The target is a type II toxin-antitoxin system RelE/ParE family toxin from Cytophagales, possibly just one domain of it.

Target sequence: MYQVKLSNRASKTLEKLADGIYERLVDAIHALADNPRPSDCKKLKGQQGYRIRVGEYRVIYDIEDDQLLVFVIDVGHRREIYR

Starting nanobody, numbered sequentially along the chain: QVQLVESGGGSVQAGGSLRLSCAASGNTSGNYIMGWFRQAPGKEREGVAALNTGDGSTYYADSVKGRFTVSLDNAKNTVYLQMNSLKPEDTALYYCAAMPARTTRSYPLEAFYNYWGQGTQVTVSA

Structure prediction before any mutation:
């Protein structure tokens, strides 16, 4: 089981979200602890990390297999997050 | 802002009991999830138990099921962890933590808890 950590940016974004999308995002991030590479994950092109989709939102994260760590880099709306 | 203060830690022999308290103060309007976490020497911090103050739902780690019970005193804004049948492997620094009750799941994934106490030591000797 992987440990999960959030960047400050990701944590602040989650705090601002409405309860429905917040719960879906928390559930998806929690599931990464058991499987950091779910079938719908995508390795990012031209940069480090992976992405999963939760409705209109994206979770950008990295995997440290040697340390059993998932680090959530960013959470945001699909139109705002690929920068 | 919510402030959390743990108490009730101490030393006990195996088979004994302790009751930990987590008193919440500050802006406690609304419902929240109170989680108990522990960190043994040389180990990662792990979730032990949690209680949703809104619907009363609870969570227990498999390692403590049947031995630990969470409960709430709404009048005091205090959550208790009753620890029975204590074992040496329960020795750890115990933290209470809180997050807004924005999920139907009471899962103690520490990354989602916004407020943390400073911890109270529990030592269980053989």

All structures and binding outcomes here are computed predictions, and none has been measured in an assay.

The first mutant makes two changes in the nanobody's CDR3, P108I and F112I. Pro108 has no consistent contact, while Phe112 rests against the target's Leu6, Val26 and Ile29. The pair is predicted to make the nanobody bind far better, and this becomes the incumbent, the best design so far. Ile108 grazes target His30, Ile112 grazes Tyr22 and Val26, and the binder's Tyr59 now reaches His30. Such light contacts hardly explain the gain, and neither change can be credited alone.

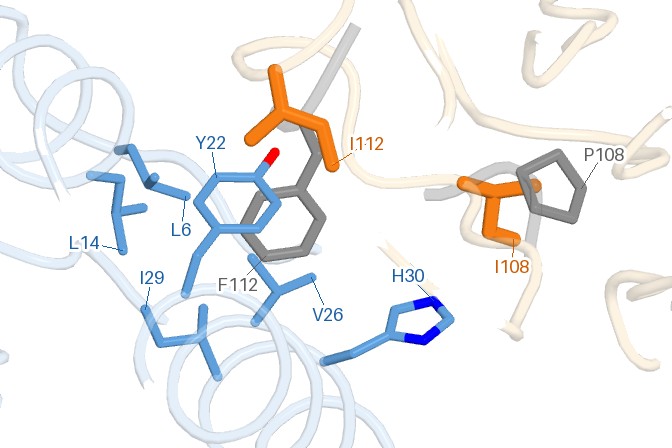
P108I and F112I near target Leu6, Tyr22, Val26, Ile29 and His30, with old side chains gray, new ones orange and target residues blue. In every panel, a dashed line is a polar contact in that particular model; the text goes by what most predictions agree on, which may be fewer bonds.

Y107F removes the hydroxyl from a CDR3 tyrosine that lies along target Val26, Asp27 and His30 and hydrogen-bonds to Asp27. Predicted affinity falls sharply relative to the incumbent. No reliable complex emerges, which suggests that a ring here needs its polar tip to sit comfortably beside the aspartate.

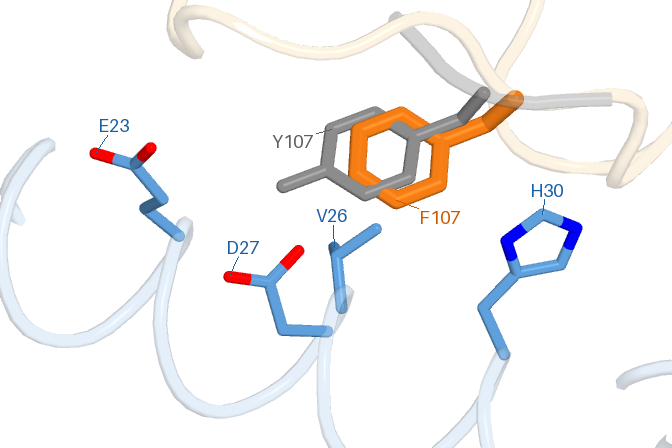
Y107F with target Glu23, Val26, Asp27 and His30.

Y107N replaces the same tyrosine, along with T104K, where the threonine hydrogen-bonds to target Glu23. This mutant is predicted to stick more tightly and becomes the incumbent. Asn107 touches only His30, and Lys104 bonds to Glu23 through its backbone. The binder's Thr103 gains Val26 and its Leu109 gains Leu6, while Arg105 loses a salt bridge to Asp27. The tyrosine is thus dispensable in this combination, perhaps because a smaller polar residue lets the loop settle against the hydrophobic surface.

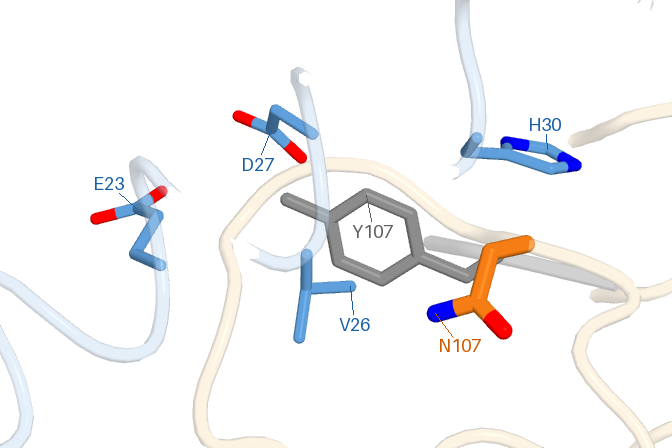
Y107N with target Glu23, Val26, Asp27 and His30.

N31T alters a CDR1 residue with no lasting target contact. The mutant shows improved predicted binding and is carried forward. Thr31 stays out of the interface too, and the only new feature is binder Asp62 approaching target Asp34, a like-charge pairing. The contacts do not account for the improvement.

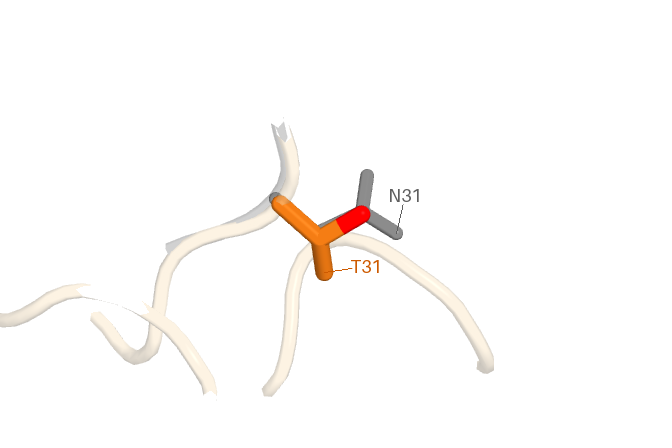
N31T, with no target residue near enough to draw.

Next come K104S and I112L. Lys104 holds target Glu23 through its backbone, and Ile112 leans on Val26. In predicted binding, the mutant underperforms the incumbent. Yet Ser104 adds a hydrogen bond to Glu23, and Leu112 reaches Leu6 and Ser11 as well as Val26. Losing a positive charge near an acidic surface may matter, as may the altered branching at 112, but extra contacts evidently do not guarantee a better design.

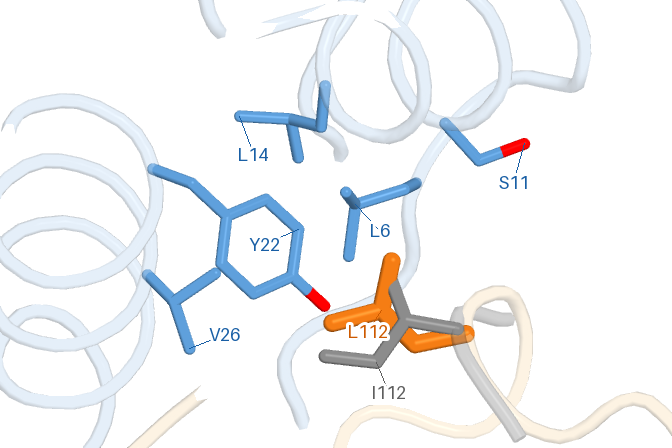
I112L with target Leu6, Ser11, Leu14, Tyr22 and Val26.

T103R changes a CDR3 threonine nestled against Tyr22, Glu23 and Val26 on the target helix. It is predicted to make the nanobody bind far worse. The model finds no convincing placement. Arginine might seem a good partner for Glu23, but this position probably suits a compact side chain.

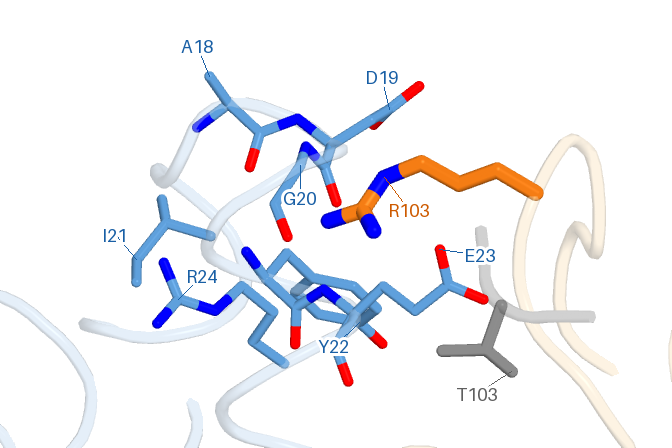
T103R overlaid on the incumbent's pose, near target Asp19, Tyr22, Glu23 and Arg24.

R105K and S106A affect two CDR3 residues at the edge of the interface. Arg105 brushes target Glu23 and Asp27, and Ser106 brushes His30. Predicted affinity increases, and both changes enter the incumbent. Lys105 just reaches Asp27, Ala106 still skims His30, and the binder's Ala111 loses contact with Leu6. No new interaction explains the gain, though alanine could favor the loop's bound shape.

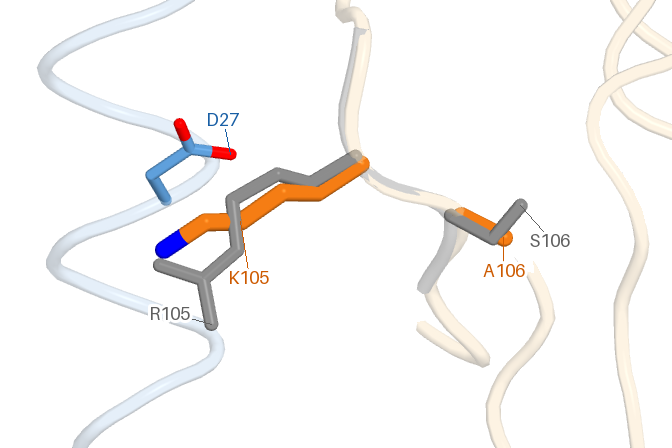
R105K and S106A with target Asp27.

R102Y and L109F put aromatic rings at two well-connected CDR3 positions. Arg102 hydrogen-bonds to the backbone of target Glu15 and Leu17, forms a salt bridge with Asp19 and lies against Tyr22. Leu109 sits among Val4, Leu6, Ile29 and His30. The mutant is expected to stick far less tightly. Its binding mode is unresolved. Tyrosine cannot reproduce arginine's charge and multiple hydrogen bonds, and phenylalanine may fit the leucine's site poorly, so either could be responsible.

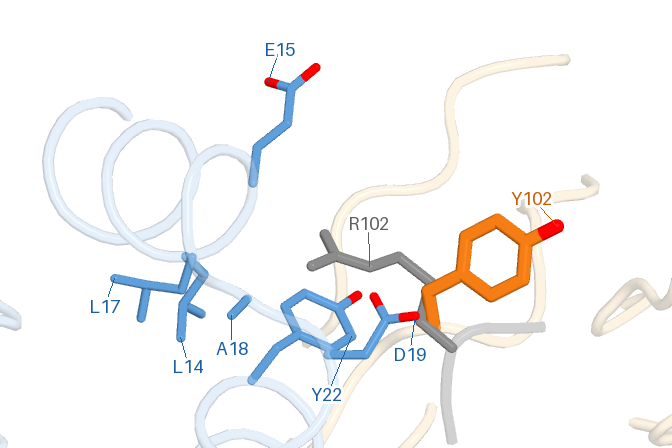
R102Y overlaid on the incumbent's pose, near target Glu15, Leu17, Asp19 and Tyr22.

E110P and A111L lie further along CDR3. Glu110 forms a salt bridge with Lys5 on the target's strand, and Ala111 lightly touches Leu6 and Ser11. This mutant shows greatly reduced predicted binding. It yields no trustworthy complex. Proline removes the charge and restricts the backbone, while leucine may crowd the neighboring target surface.

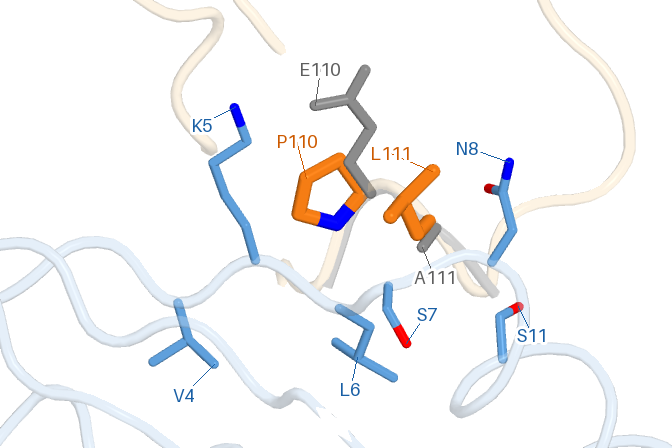
E110P and A111L with target Val4, Lys5, Leu6 and Ser11.

R102M replaces the arginine that engages target Glu15, Leu17, Asp19 and Tyr22, and K104R replaces the lysine whose backbone bonds to Glu23. The pair is predicted to fall far short of the incumbent. The nanobody cannot be placed with any certainty. Methionine is the likelier cause, since it offers length without arginine's charge or hydrogen-bond donors, whereas a backbone bond at 104 should survive the swap.

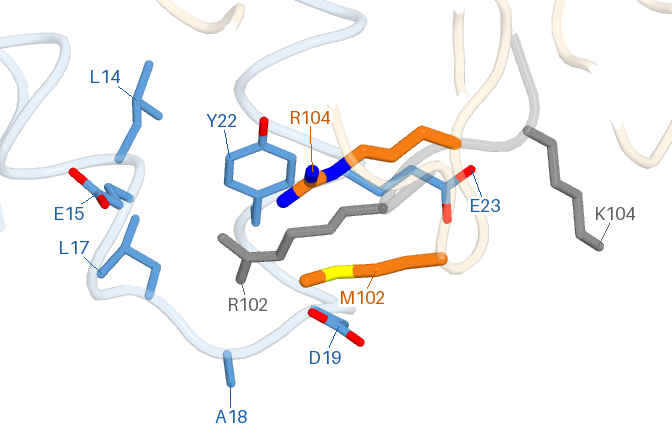
R102M and K104R overlaid on the incumbent's pose, near target Glu15, Leu17, Asp19, Tyr22 and Glu23.

K105R restores arginine at a position that grazes target Asp27. It comes with I108Y, where the isoleucine now rests against His30 and bonds to it through the backbone. These changes make the modelled binding far worse. Arg105 still grazes Asp27, but Tyr108 touches Met1 instead of His30. Since earlier incumbents carried Arg105, the lost hold on His30 is the more plausible explanation.

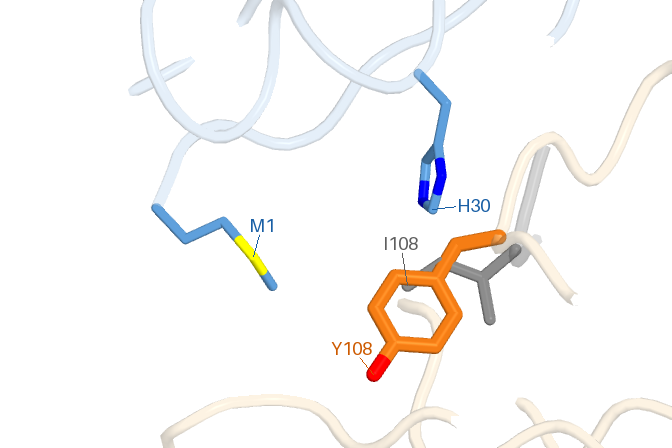
I108Y with target Met1 and His30.

Y59R and L109E introduce two charges. Tyr59, in CDR2, contacts target Met1 and His30, and Leu109 occupies the patch formed by Val4, Leu6, Ile29 and His30. Predicted affinity drops steeply. No dependable arrangement is found. Burying a carboxylate in that largely hydrophobic patch should be costly, although losing the tyrosine ring may contribute.

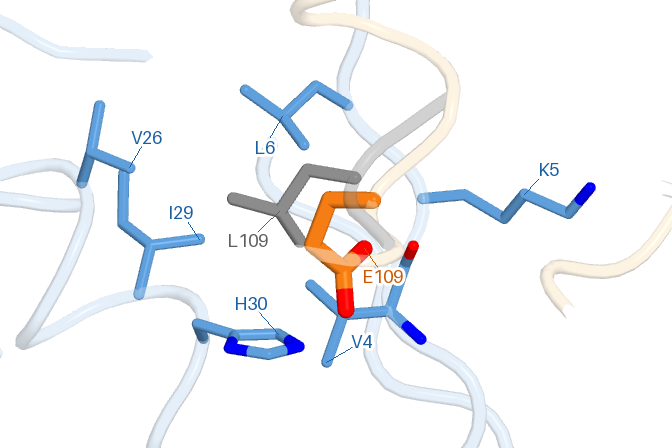
L109E overlaid on the incumbent's pose, among target Val4, Leu6, Ile29 and His30.

Y59L changes that tyrosine beside target Met1 and His30, while T103Y changes the threonine against Tyr22, Glu23 and Val26. The mutant is predicted to hold the target much less tightly. Leu59 only skims His30, whereas Tyr103 keeps the threonine's partners and adds a hydrogen bond to Asp27. The binder gains salt bridges from Glu44 to Lys5 and from Lys105 to Asp27, but Ile108 lets go of His30 and Asp62 of Met1. The nanobody seems to have shifted, and the new polar contacts apparently do not compensate.

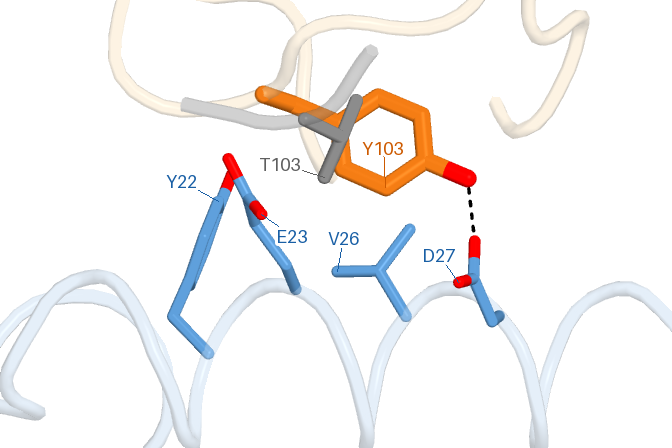
T103Y with target Tyr22, Glu23, Val26 and Asp27.

K104R is now paired with N114T in CDR3. Lys104 bonds to target Glu23 through its backbone, and Asn114 has no regular partner. Predicted binding is essentially unchanged, so the incumbent stays. Arg104 keeps the backbone bond, and Thr114 makes no steady contact. This tolerance supports the idea that R102M caused the loss when K104R accompanied it.

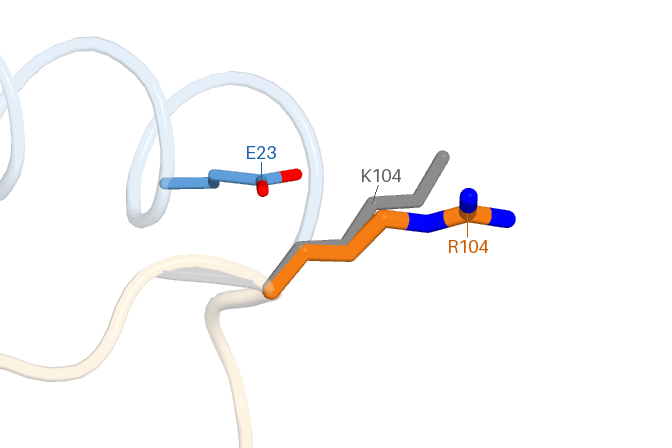
K104R with target Glu23.

K105H alters the lysine just within reach of target Asp27, and L109W the leucine set among Val4, Leu6, Ile29 and His30. The mutant trails the incumbent badly in predicted binding. Its position on the target is uncertain. Tryptophan is probably too bulky for the leucine's site, though histidine also gives up most of the positive charge near Asp27.

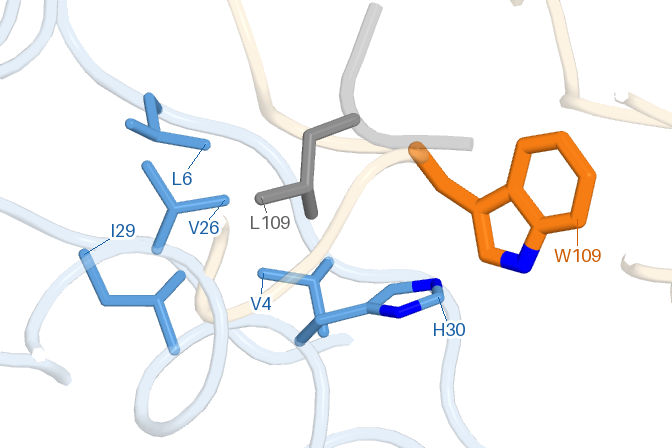
L109W overlaid on the incumbent's pose, among target Val4, Leu6, Val26, Ile29 and His30.

I108V and L109S shorten two neighbors, the isoleucine holding target His30 and the leucine in the hydrophobic patch. Together they are predicted to make the nanobody bind far worse. No well-defined complex forms in the model. Serine would leave much of the patch unfilled, and valine offers His30 less surface. Every replacement of Leu109 has fared poorly, though always alongside a second change.

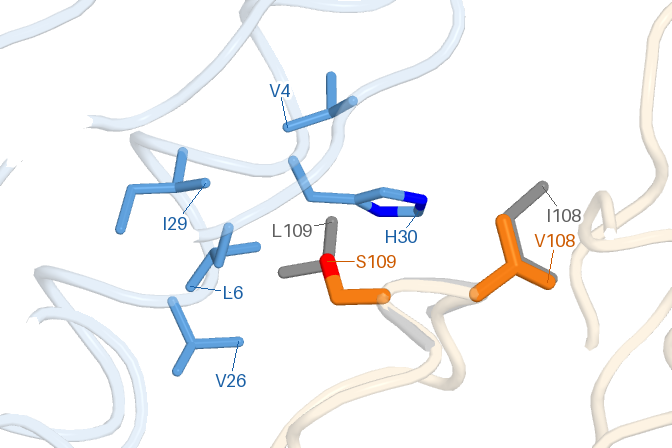
I108V and L109S overlaid on the incumbent's pose, near target Val4, Leu6, Ile29 and His30.

N107R lengthens the binder residue that rests against target His30. Computed affinity decreases greatly. Arg107 makes a salt bridge to Asp27 and a hydrogen bond to His30, and the binder's Lys104 and Ala111 gain contacts with Glu23 and Leu6. However, both Ile108 and Leu109 lose His30. The arginine appears to win its own interactions by displacing more valuable ones.

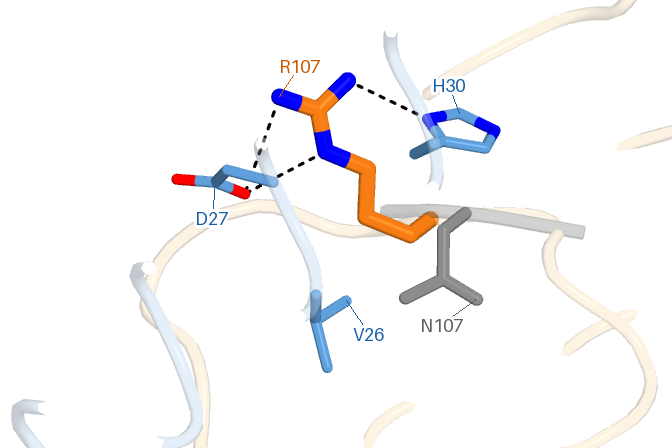
N107R with target Val26, Asp27 and His30.

The best design overall carries N31T, T104K, R105K, S106A, Y107N, P108I and F112I. It is predicted to bind far better than the starting nanobody, with a confidently modelled interface.

Final sequence: QVQLVESGGGSVQAGGSLRLSCAASGNTSGTYIMGWFRQAPGKEREGVAALNTGDGSTYYADSVKGRFTVSLDNAKNTVYLQMNSLKPEDTALYYCAAMPARTKKANILEAIYNYWGQGTQVTVSA

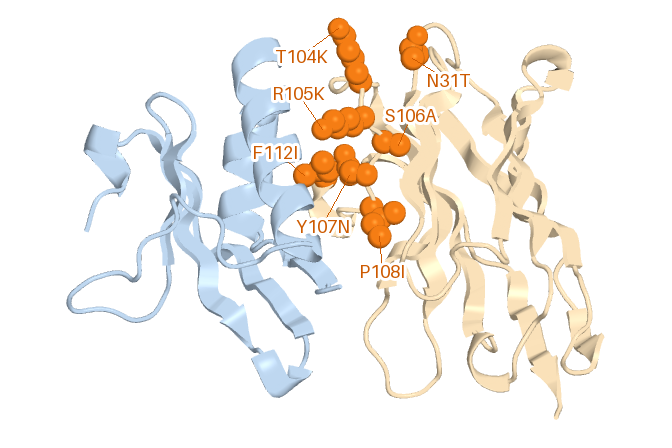
The whole final complex, with the target pale blue, the binder pale orange and side chains that differ from the start as orange spheres.

For this target, the predictions favor a CDR3 that spans the helix from Tyr22 to His30 and reaches the neighboring strand. They favor arginine at binder position 102, meeting target Asp19, Tyr22 and the backbone of Glu15 and Leu17, and leucine at 109, filling the patch of Val4, Leu6, Ile29 and His30. Between these, a compact threonine suits 103, and either lysine or arginine suits 104, whose backbone bonds to Glu23. Target His30 is best served by Asn107, Ile108 and Tyr59. Binder Glu110 pairs with Lys5 and Ile112 covers Val26, while the framework adds a backbone bond from Arg45 to Lys5 and a contact from Asp62 to Met1.

The predictions disfavor bulky residues at 103 and phenylalanine or arginine at 107. With less certainty, because the changes came in pairs, they also disfavor uncharged residues at 102, tyrosine at 108, proline at 110, and aromatic, charged or small polar residues at 109. New bonds to target Asp27 appear to be a poor trade when they cost the binder its hold on His30.